The target is DNA primase from Paenibacillaceae.

Target sequence: MSIYIVVEGKNDRIKLRRLLSSEITILCTFGTLNAVKLECLRDRIHDDEVFLFMDNDSSGKKIRGVLRDAFPDAQHLYTRRGYAGVEGTPDEYLIAQLEKAALDEFIIY

Starting nanobody, numbered sequentially along the chain: QVQLQESGGGLVQAGGSLRLSCAASGRTDSLSVMGWFRQAPGKEREFVAAVTYSGRNTYNADSVKGRFTISRDNAKNTVSLQMNSLKPEDTAVYYCAAADLVDSLVSGYSYWGQGTQVTVSS

Here is the predicted structure of the unmutated complex.
Amino acid sequence: MSIYIVVEGKNDRIKLRRLLSSEITILCTFGTLNAVKLECLRDRIHDDEVFLFMDNDSSGKKIRGVLRDAFPDAQHLYTRRGYAGVEGTPDEYLIAQLEKAALDEFIIY
Amino acid sequence: QVQLQESGGGLVQAGGSLRLSCAASGRTDSLSVMGWFRQAPGKEREFVAAVTYSGRNTYNADSVKGRFTISRDNAKNTVSLQMNSLKPEDTAVYYCAAADLVDSLVSGYSYWGQGTQVTVSS
């Protein structure tokens, strides 16, 4: 079984990569989703465990909605309103969110 | 920072077969799509085939459908192109391509190899 976290962009991935062991695969949407991107994500993730860690803004909420429909069993992680997305969220806040999601064994403290 | 290296090109007679291989190195864990393109002299580079991460979803250009088979081995970080029933019009430089994610399976790839020459004689 593989574990996936989906974020919006490269900088979000860079931020989380430093906090998580290589056992977690971090994927990016790179903007709006279409049928091809969704097919590629479904092909990759399949039935494995997936966490949706989108920005807490209008763009991120739209992308999260599409991904929620595509992955109804996915767990959701959130940034705090006021932080500049996952990229702009302090490490301790991100760690707390990952711990709430029971991903603590994969965190690099 | 992905590097792609093609191999397996060469000279083959019409009706023959050839297998191209492409090894990916670097940060390959996020590559969800890999594919092959080709460019004949004086022509634009054109899409040949693509494969998604699992290896199950493939797409071929109409001109090669039924003759070429793309496959992917994630354990070796390779993509291969089995080319059967080769024709002189298949003569081209073949390029391996890869991307984290694409809007279209036929365009928008981020990483490219150097290319390998395939020449099909009549």
């Amino acid at each position: 079984m593989s574990i996936y976290i989906v974020v919006e962009g490269k900088n979000d991935r860079i931020k989380l990569r430093r906090l998580l062991s290589s056992e977690i695969t971090i994927l990016c949407t790179f903007g709006t989703l279409n049928a091809v991107k969704l097919e590629c994500l479904r092909d990759r993730i399949h039935d494995d465990e997936v966490f949706l860690f989108m920005d807490n803004d209008s763009s991120g909420k739209k992308i999260r909605g599409v991904l929620r429909d595509a992955f109804p069993d996915a767990q959701h992680l959130y940034t705090r309103r006021g932080y500049a997305g996952v990229e702009g969220t302090p490490d301790e806040y991100l760690i707390a969110q990952l711990e709430k999601a029971a991903l603590d064994e994969f965190i690099i403290y | 920072q992905v590097q792609l290296q093609e191999s397996g090109g060469g000279l083959v007679q019409a009706g023959g077969s050839l297998r191209l291989s492409c090894a990916a190195s670097g940060r390959t864990d996020s590559l969800s799509v890999m594919g092959w393109f080709r460019q004949a002299p004086g022509k634009e580079r054109e899409f040949v085939a693509a494969v998604t991460y699992s290896g199950r979803n493939t797409y071929n250009a109409d001109s090669v459908k039924g003759r070429f088979t793309i496959s992917r081995d994630n354990a070796k970080n390779t993509v291969s192109l089995q080319m059967n029933s080769l024709k002189p019009e298949d003569t081209a430089v073949y390029y391996c391509a890869a991307a984290d994610l694409v809007d279209s399976l036929v365009s928008g790839y981020s990483y490219w190899g150097q290319g390998t020459q395939v020449t099909v004689s009549s």

All structures and outcomes here come from computational prediction, and none is measured in an assay.

## Mutant 1

Problem: Would the S30G, V102L, D103L mutant be a stronger or a weaker candidate for binding than the starting design?

Solution: Far weaker, the prediction suggests. In CDR3, D103 forms a salt bridge with target K37 and a backbone hydrogen bond to target N34, whereas L103 only rests against K37. Binder positions 30 and 102 skim the target before and after. The lost bonds may contribute, but the three swaps cannot be separated. The starting sequence remains the working design.

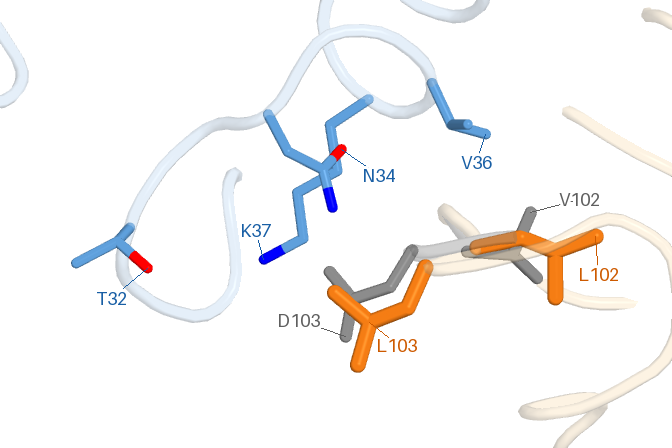
D103L and V102L near target N34, V36 and K37, with old side chains gray, new ones orange and target residues blue. Each close-up shows one of several predicted models, with close polar atoms joined by dashes; the description keeps to bonds found in a majority of the models.

## Mutant 2

Problem: Does the S30D, D100E mutant enhance binding?

Solution: Yes, it is predicted to, and it becomes the working design. In CDR3, E100 keeps D100's salt bridge with target R13 and its contact with target F30. In CDR1, D30 only grazes target R13 and R44, as serine does. Binder L101 gains contact with target C40. Extra negative charge near two arginines may help, though the contacts explain little.

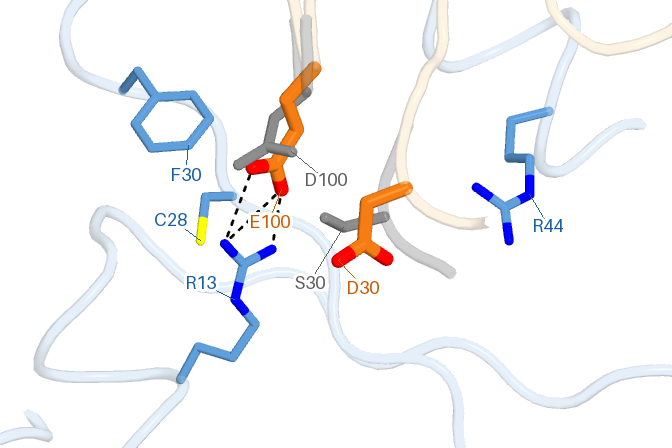
D100E and S30D with target R13, F30 and R44.

## Mutant 3

Problem: Is D29E, Y53Q, L101W an upgrade?

Solution: No, it is a large predicted downgrade. Binder positions 29 and 53 keep their backbone bonds to target R44 and D43, respectively. L101 sits among target T29, F30, K37 and C40, while W101 leaves T29 and K37, reaches L27, C28 and L41, and bonds to the C28 backbone. The ring may be too bulky to sit as leucine does, though the other swaps could also be responsible.

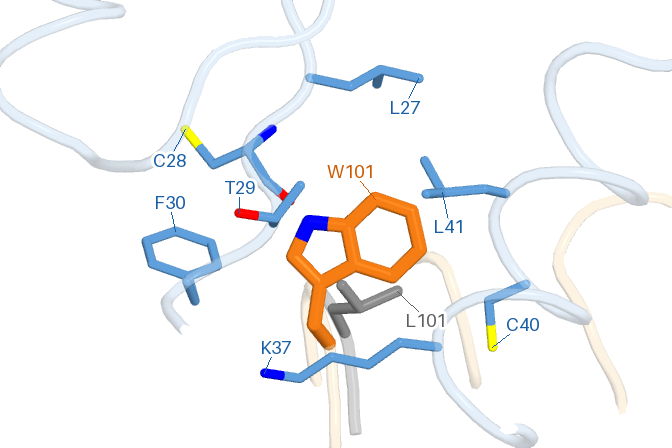
L101W among target L27, C28, F30, C40 and L41.

## Mutant 4

Problem: Would V102L with D103L make a stronger or a weaker candidate?

Solution: Weaker, according to the model. L103 keeps the backbone bond to target N34 and lies against N34 and K37, but cannot form a salt bridge. L102 stays marginal, and binder L101 loses target C40. A small shift of CDR3 might underlie the drop, and either swap could cause it.

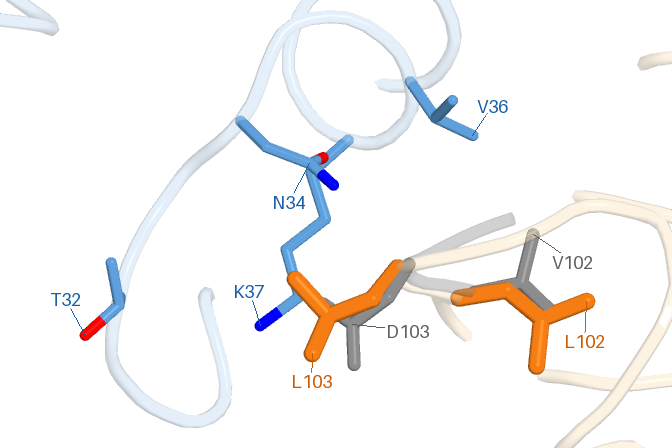
D103L and V102L beside target N34, V36 and K37.

## Mutant 5

Problem: Does the N57H, V102M mutant enhance binding?

Solution: No, predicted binding falls sharply. In CDR2, H57 retains N57's hydrogen bond to target D43 and adds one to target E39. M102 brushes target V36 and K37, as valine does, and also C40. These contacts do not explain the fall, and they show that an added hydrogen bond is no guarantee of improvement.

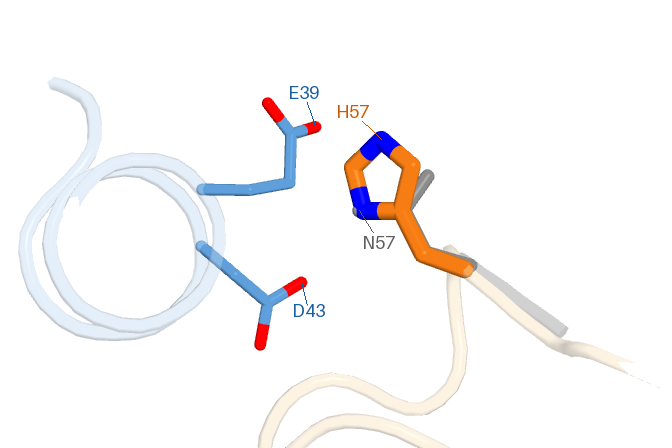
N57H with target E39 and D43.

## Mutant 6

Problem: Is V102D with D103L an upgrade?

Solution: No, the model makes it a steep downgrade. D102 moves against target F30, L103 loses both of aspartate's bonds to target N34 and K37, and binder L101 leaves target C40. Mutant 4 differs only in having leucine at 102 and falls less, so aspartate suits this position worse. A charge beside an aromatic ring, with no partner, plausibly unsettles the loop.

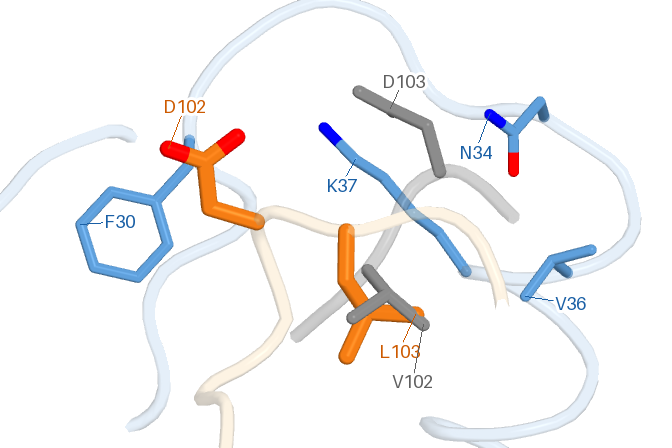
V102D and D103L near target F30, N34 and K37.

## Mutant 7

Problem: Would N57S, V102D, D103L make a stronger or a weaker candidate?

Solution: Much weaker, by prediction. D102 again meets target F30, and L103 again lacks the bonds to target N34 and K37. The shorter S57 gives up the hydrogen bond to target D43. Since the CDR3 pair already fares badly in mutant 6, the effect of N57S is unclear.

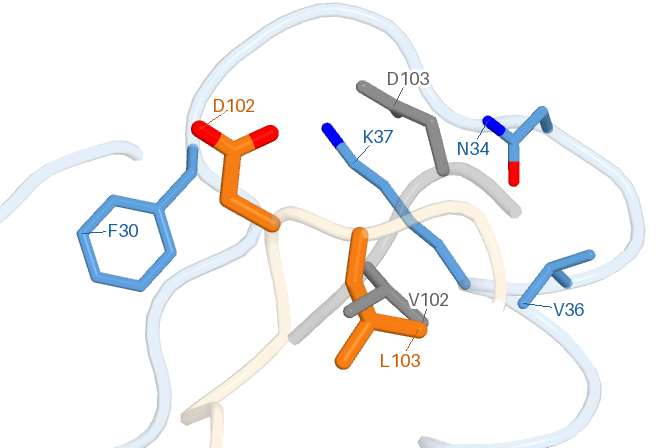
V102D and D103L with target F30, N34, V36 and K37.

## Mutant 8

Problem: Does the S32N, Y53W, D103L mutant enhance binding?

Solution: Yes, modelled binding improves, and this becomes the working design. In CDR1, S32 only grazes target C40, whereas the longer N32 hydrogen-bonds to target R44. W53 lies against R44, as tyrosine does. L103 keeps the backbone bond to target N34 and rests on K37. Binder D30 gains a salt bridge with target R13, while binder L101 loses target F30.

A better hold on the two arginines may explain the gain, though no swap is isolated. The salt bridge to K37 is evidently dispensable in this combination.

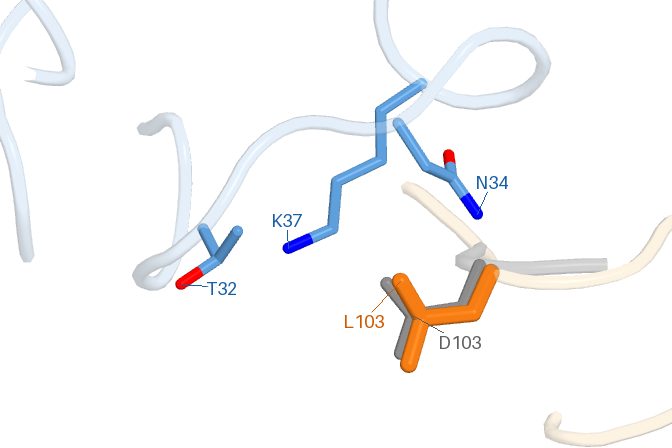
D103L beside target T32, N34 and K37.

## Mutant 9

Problem: Is D30S, S54Q, L105I an upgrade?

Solution: No, more of a predicted sidegrade, so the working design stays. Binder S30 loses the salt bridge with target R13, and I105 has less contact with target V36. Q54 keeps the backbone bond to target D43 but loses serine's side-chain bond. Binder N57 also releases D43, while binder R56 bonds to it and binder T52 meets target C40. Gains and losses may cancel.

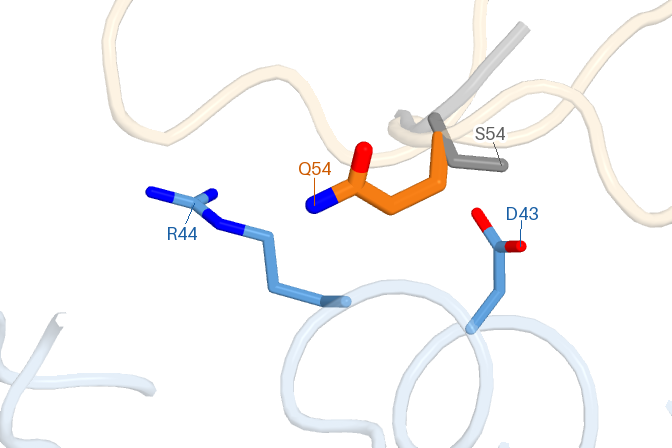
S54Q with target D43 and R44.

## Mutant 10

Problem: Would E100M, V102L, L103K make a stronger or a weaker candidate?

Solution: Weaker, the computation indicates. M100 touches target R13, L27, C28 and F30, but lacks glutamate's salt bridge with R13. K103 keeps the backbone bond to target N34 while placing a positive charge beside target K37. L102 stays peripheral, and binder L101 loses target C40. Either change in charge could hurt.

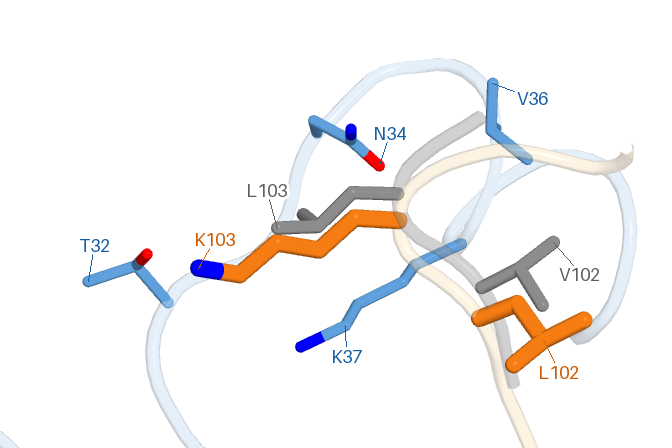
L103K and V102L near target N34, V36 and K37.

## Mutant 11

Problem: Does the D30T, N32D, L105I mutant enhance binding?

Solution: No, it greatly reduces predicted binding. D32 turns the hydrogen bond with target R44 into a salt bridge, T30 loses the bridge with target R13, and I105 still touches target V36. Binder N57 releases target D43, and binder L101 leaves target C40. Mutant 9 tolerates I105 and the loss of D30, so suspicion falls on D32 or on threonine itself, without proof.

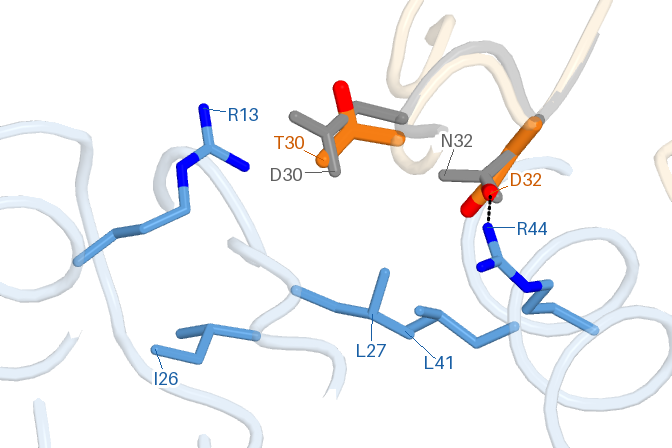
N32D and D30T with target R13, L41 and R44.

## Mutant 12

Problem: Is S54R with V106S an upgrade?

Solution: No, it is a sidegrade in the model, and the working design stays. S54 bonds only to target D43, whereas R54 bonds to the backbones of D43 and R44, lies against H46 and forms a salt bridge with D48. Binder G55 and R56 gain backbone bonds to D43 as binder N57 lets go. Position 106 has no lasting target contact either way. The richer network brings no clear gain.

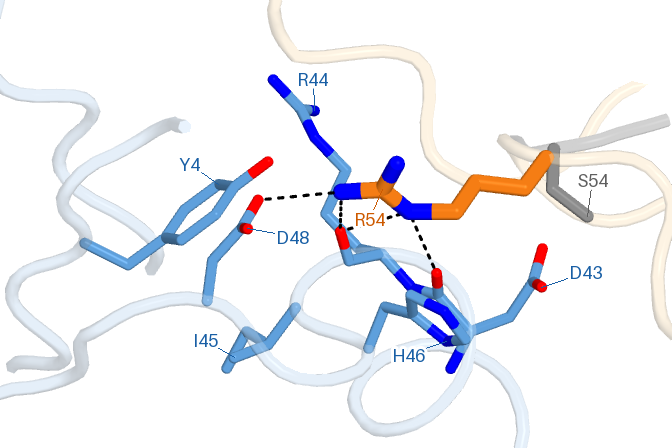
S54R with target D43, R44, H46 and D48.

## Mutant 13

Problem: Would V33I, S54R, V106S make a stronger or a weaker candidate?

Solution: Stronger, by prediction, and all three swaps enter the working design. R54 makes the same network as in mutant 12, and S106 stays off the target. The only sequence difference from that mutant is V33I in CDR1, so it earns the credit in this background. Both valine and isoleucine touch target C40, and the extra carbon probably gives a snugger fit against the helix.

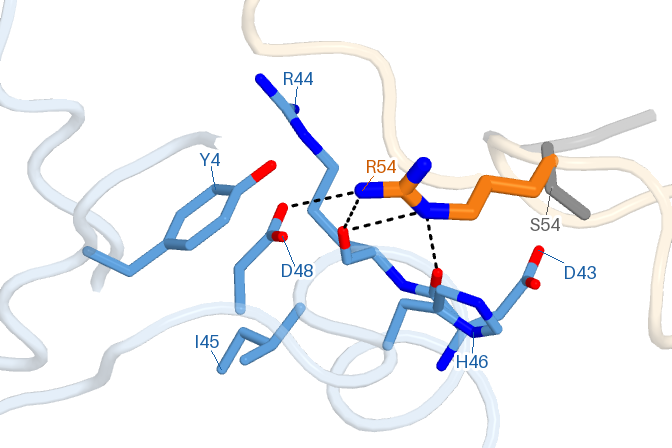
S54R beside target D43, R44, H46 and D48.

## Mutant 14

Problem: Does the G55T, L103K, L105S mutant enhance binding?

Solution: No, predicted binding drops steeply. The model finds no reliable placement for this mutant, so its contacts are unknown. In the working design, G55 makes a backbone bond to target D43, L103 rests on target N34 and K37, and L105 skims target V36. Threonine might strain a turn that suits glycine, and lysine might repel K37.

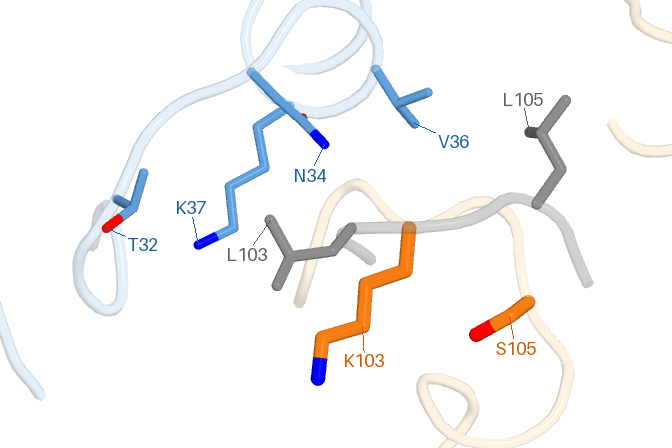
L103K and L105S laid onto the working design's pose, near target N34, V36 and K37.

## Mutant 15

Problem: Is N32Q with T52H an upgrade?

Solution: No, it is a major predicted downgrade, again without a trustworthy binding arrangement. In the working design, N32 bonds to target R44, while T52 fits against target C40 and D43 and bonds to D43. Both replacements are larger, so crowding against the helix is a plausible but unconfirmed cause.

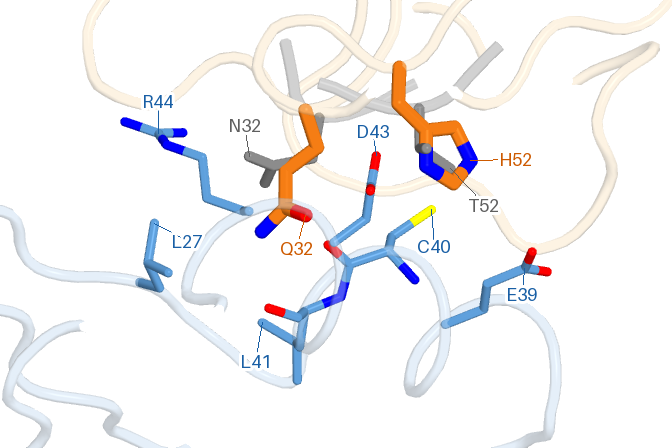
T52H and N32Q with target C40, D43 and R44.

## Mutant 16

Problem: Would R54M, Y59E, E100T make a stronger or a weaker candidate?

Solution: Far weaker, the model suggests. M54 retains contact only with target D43. E59 loses tyrosine's hydrogen bond to target E39 and shares its charge. T100 keeps target F30 but loses the bridge with target R13, which now has binder R27 nearby. Binder R56 gains a salt bridge with D43 as binder G55 releases it. Poorer charge matching overall probably contributes.

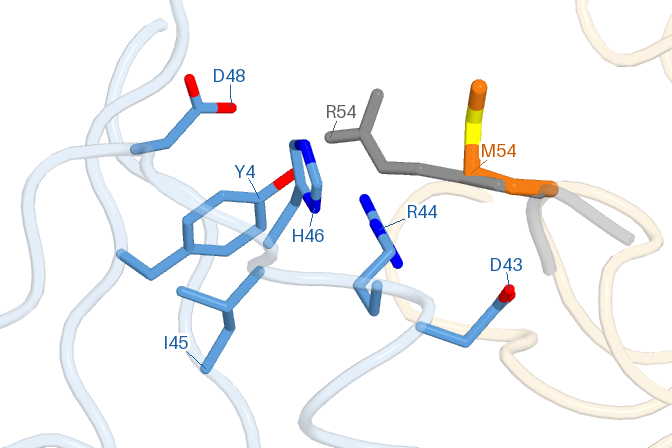
R54M with target D43, R44, H46 and D48.

## Mutant 17

Problem: Does the Y59A, E100D, L103E mutant enhance binding?

Solution: No, modelled binding declines. D100 keeps its contacts with target R13 and F30, and E103 adds a hydrogen bond to target N34 and a salt bridge with K37. However, A59 cannot bond to target E39, and binder G55 releases target D43. These CDR2 losses may outweigh the new bonds, or the shorter acid at 100 may fit less well.

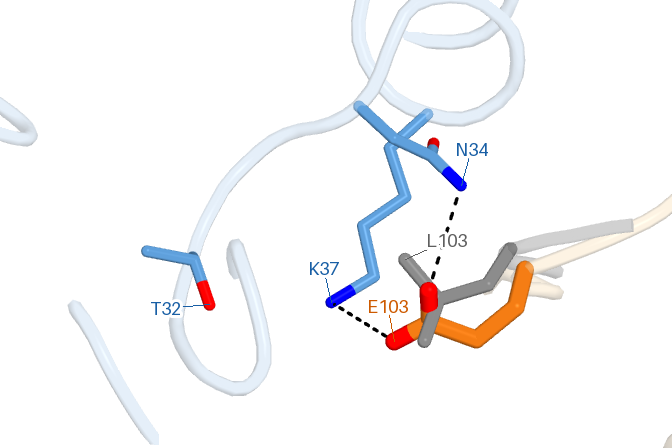
L103E with target T32, N34 and K37.

## Mutant 18

Problem: Is T52N, R54T, L103V an upgrade?

Solution: No, it is a predicted downgrade. N52 stays against target C40 and D43 but loses the hydrogen bond to D43. T54 bonds to D43 without reaching target H46 or D48, and binder G55 and R56 lose their D43 contacts. V103 keeps only its backbone bond to target N34. The cost may be spread over these thinner contacts.

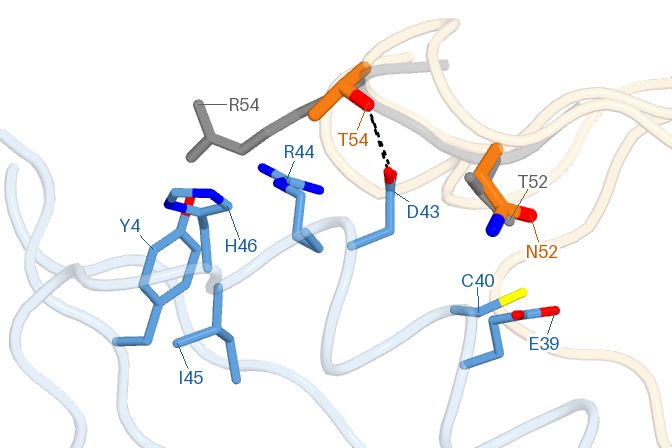
R54T and T52N near target C40, D43, R44 and H46.

## Mutant 19

Problem: Would G55L, L101F, L103E make a stronger or a weaker candidate?

Solution: Much weaker, as computed. L55 loses glycine's backbone bond to target D43. F101 trades target T29 for C28 and F30 while keeping K37, C40 and L41. E103 again bonds to target N34 and K37. The result echoes earlier mutants with a side chain at 55 or a ring at 101, though neither change is tested alone.

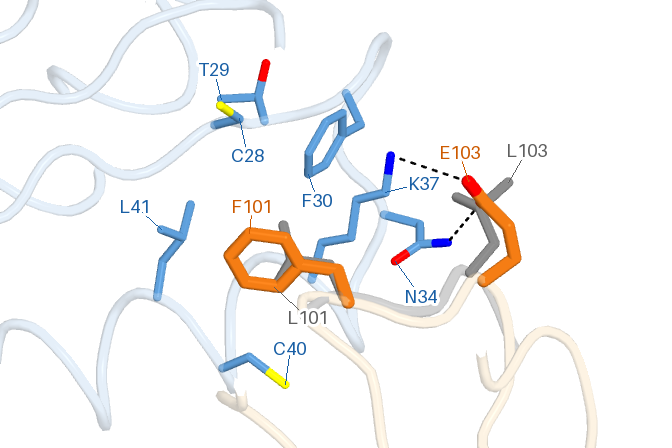
L101F and L103E among target C28, F30, N34, K37, C40 and L41.

## What the target wants

The best design is mutant 13, which carries S30D, S32N, V33I, Y53W, S54R, D100E, D103L and V106S. Its predicted binding is far better than that of the start, and its interface is modelled with confidence.

Final sequence: QVQLQESGGGLVQAGGSLRLSCAASGRTDDLNIMGWFRQAPGKEREFVAAVTWRGRNTYNADSVKGRFTISRDNAKNTVSLQMNSLKPEDTAVYYCAAAELVLSLSSGYSYWGQGTQVTVSS

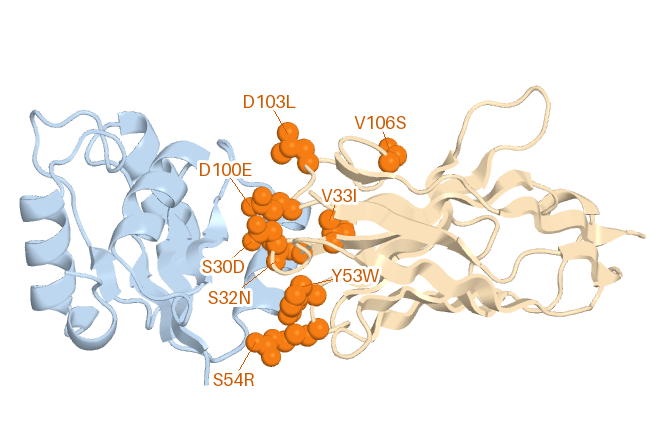
The whole final complex, with the target pale blue, the binder pale orange and the side chains that differ from the start as orange spheres.

The predictions favor a binder that surrounds the target helix running through K37, C40, D43 and R44. At target C40 they favor nonpolar side chains without rings: isoleucine at binder 33, the best-isolated gain, and leucine at binder 101, which also touches target T29, K37 and L41.

Around target D43 they favor CDR2 backbone bonds from positions 53 to 55, with a compact hydroxyl-bearing threonine at 52 and glycine at 55. Arginine at 54 reaches target D48, although it brings no clear gain without I33. Binder Y59 supplies a hydrogen bond to target E39, and binder D29, N32 and W53 hold target R44.

Target R13 is best met by an acid at binder 100, with glutamate in the favored design. At binder 103, leucine serves, bonding through its backbone to target N34, and a salt bridge to K37 is unnecessary.

The predictions disfavor aspartate at binder 102. Less certainly, since the swaps come in groups, they disfavor any other replacement of V102, aromatic rings at 101, lysine at 103, an uncharged residue at 100, and replacing N32, T52, G55 or Y59. Extra bonds often accompany an equal or poorer prediction, so fit appears to matter more than their number.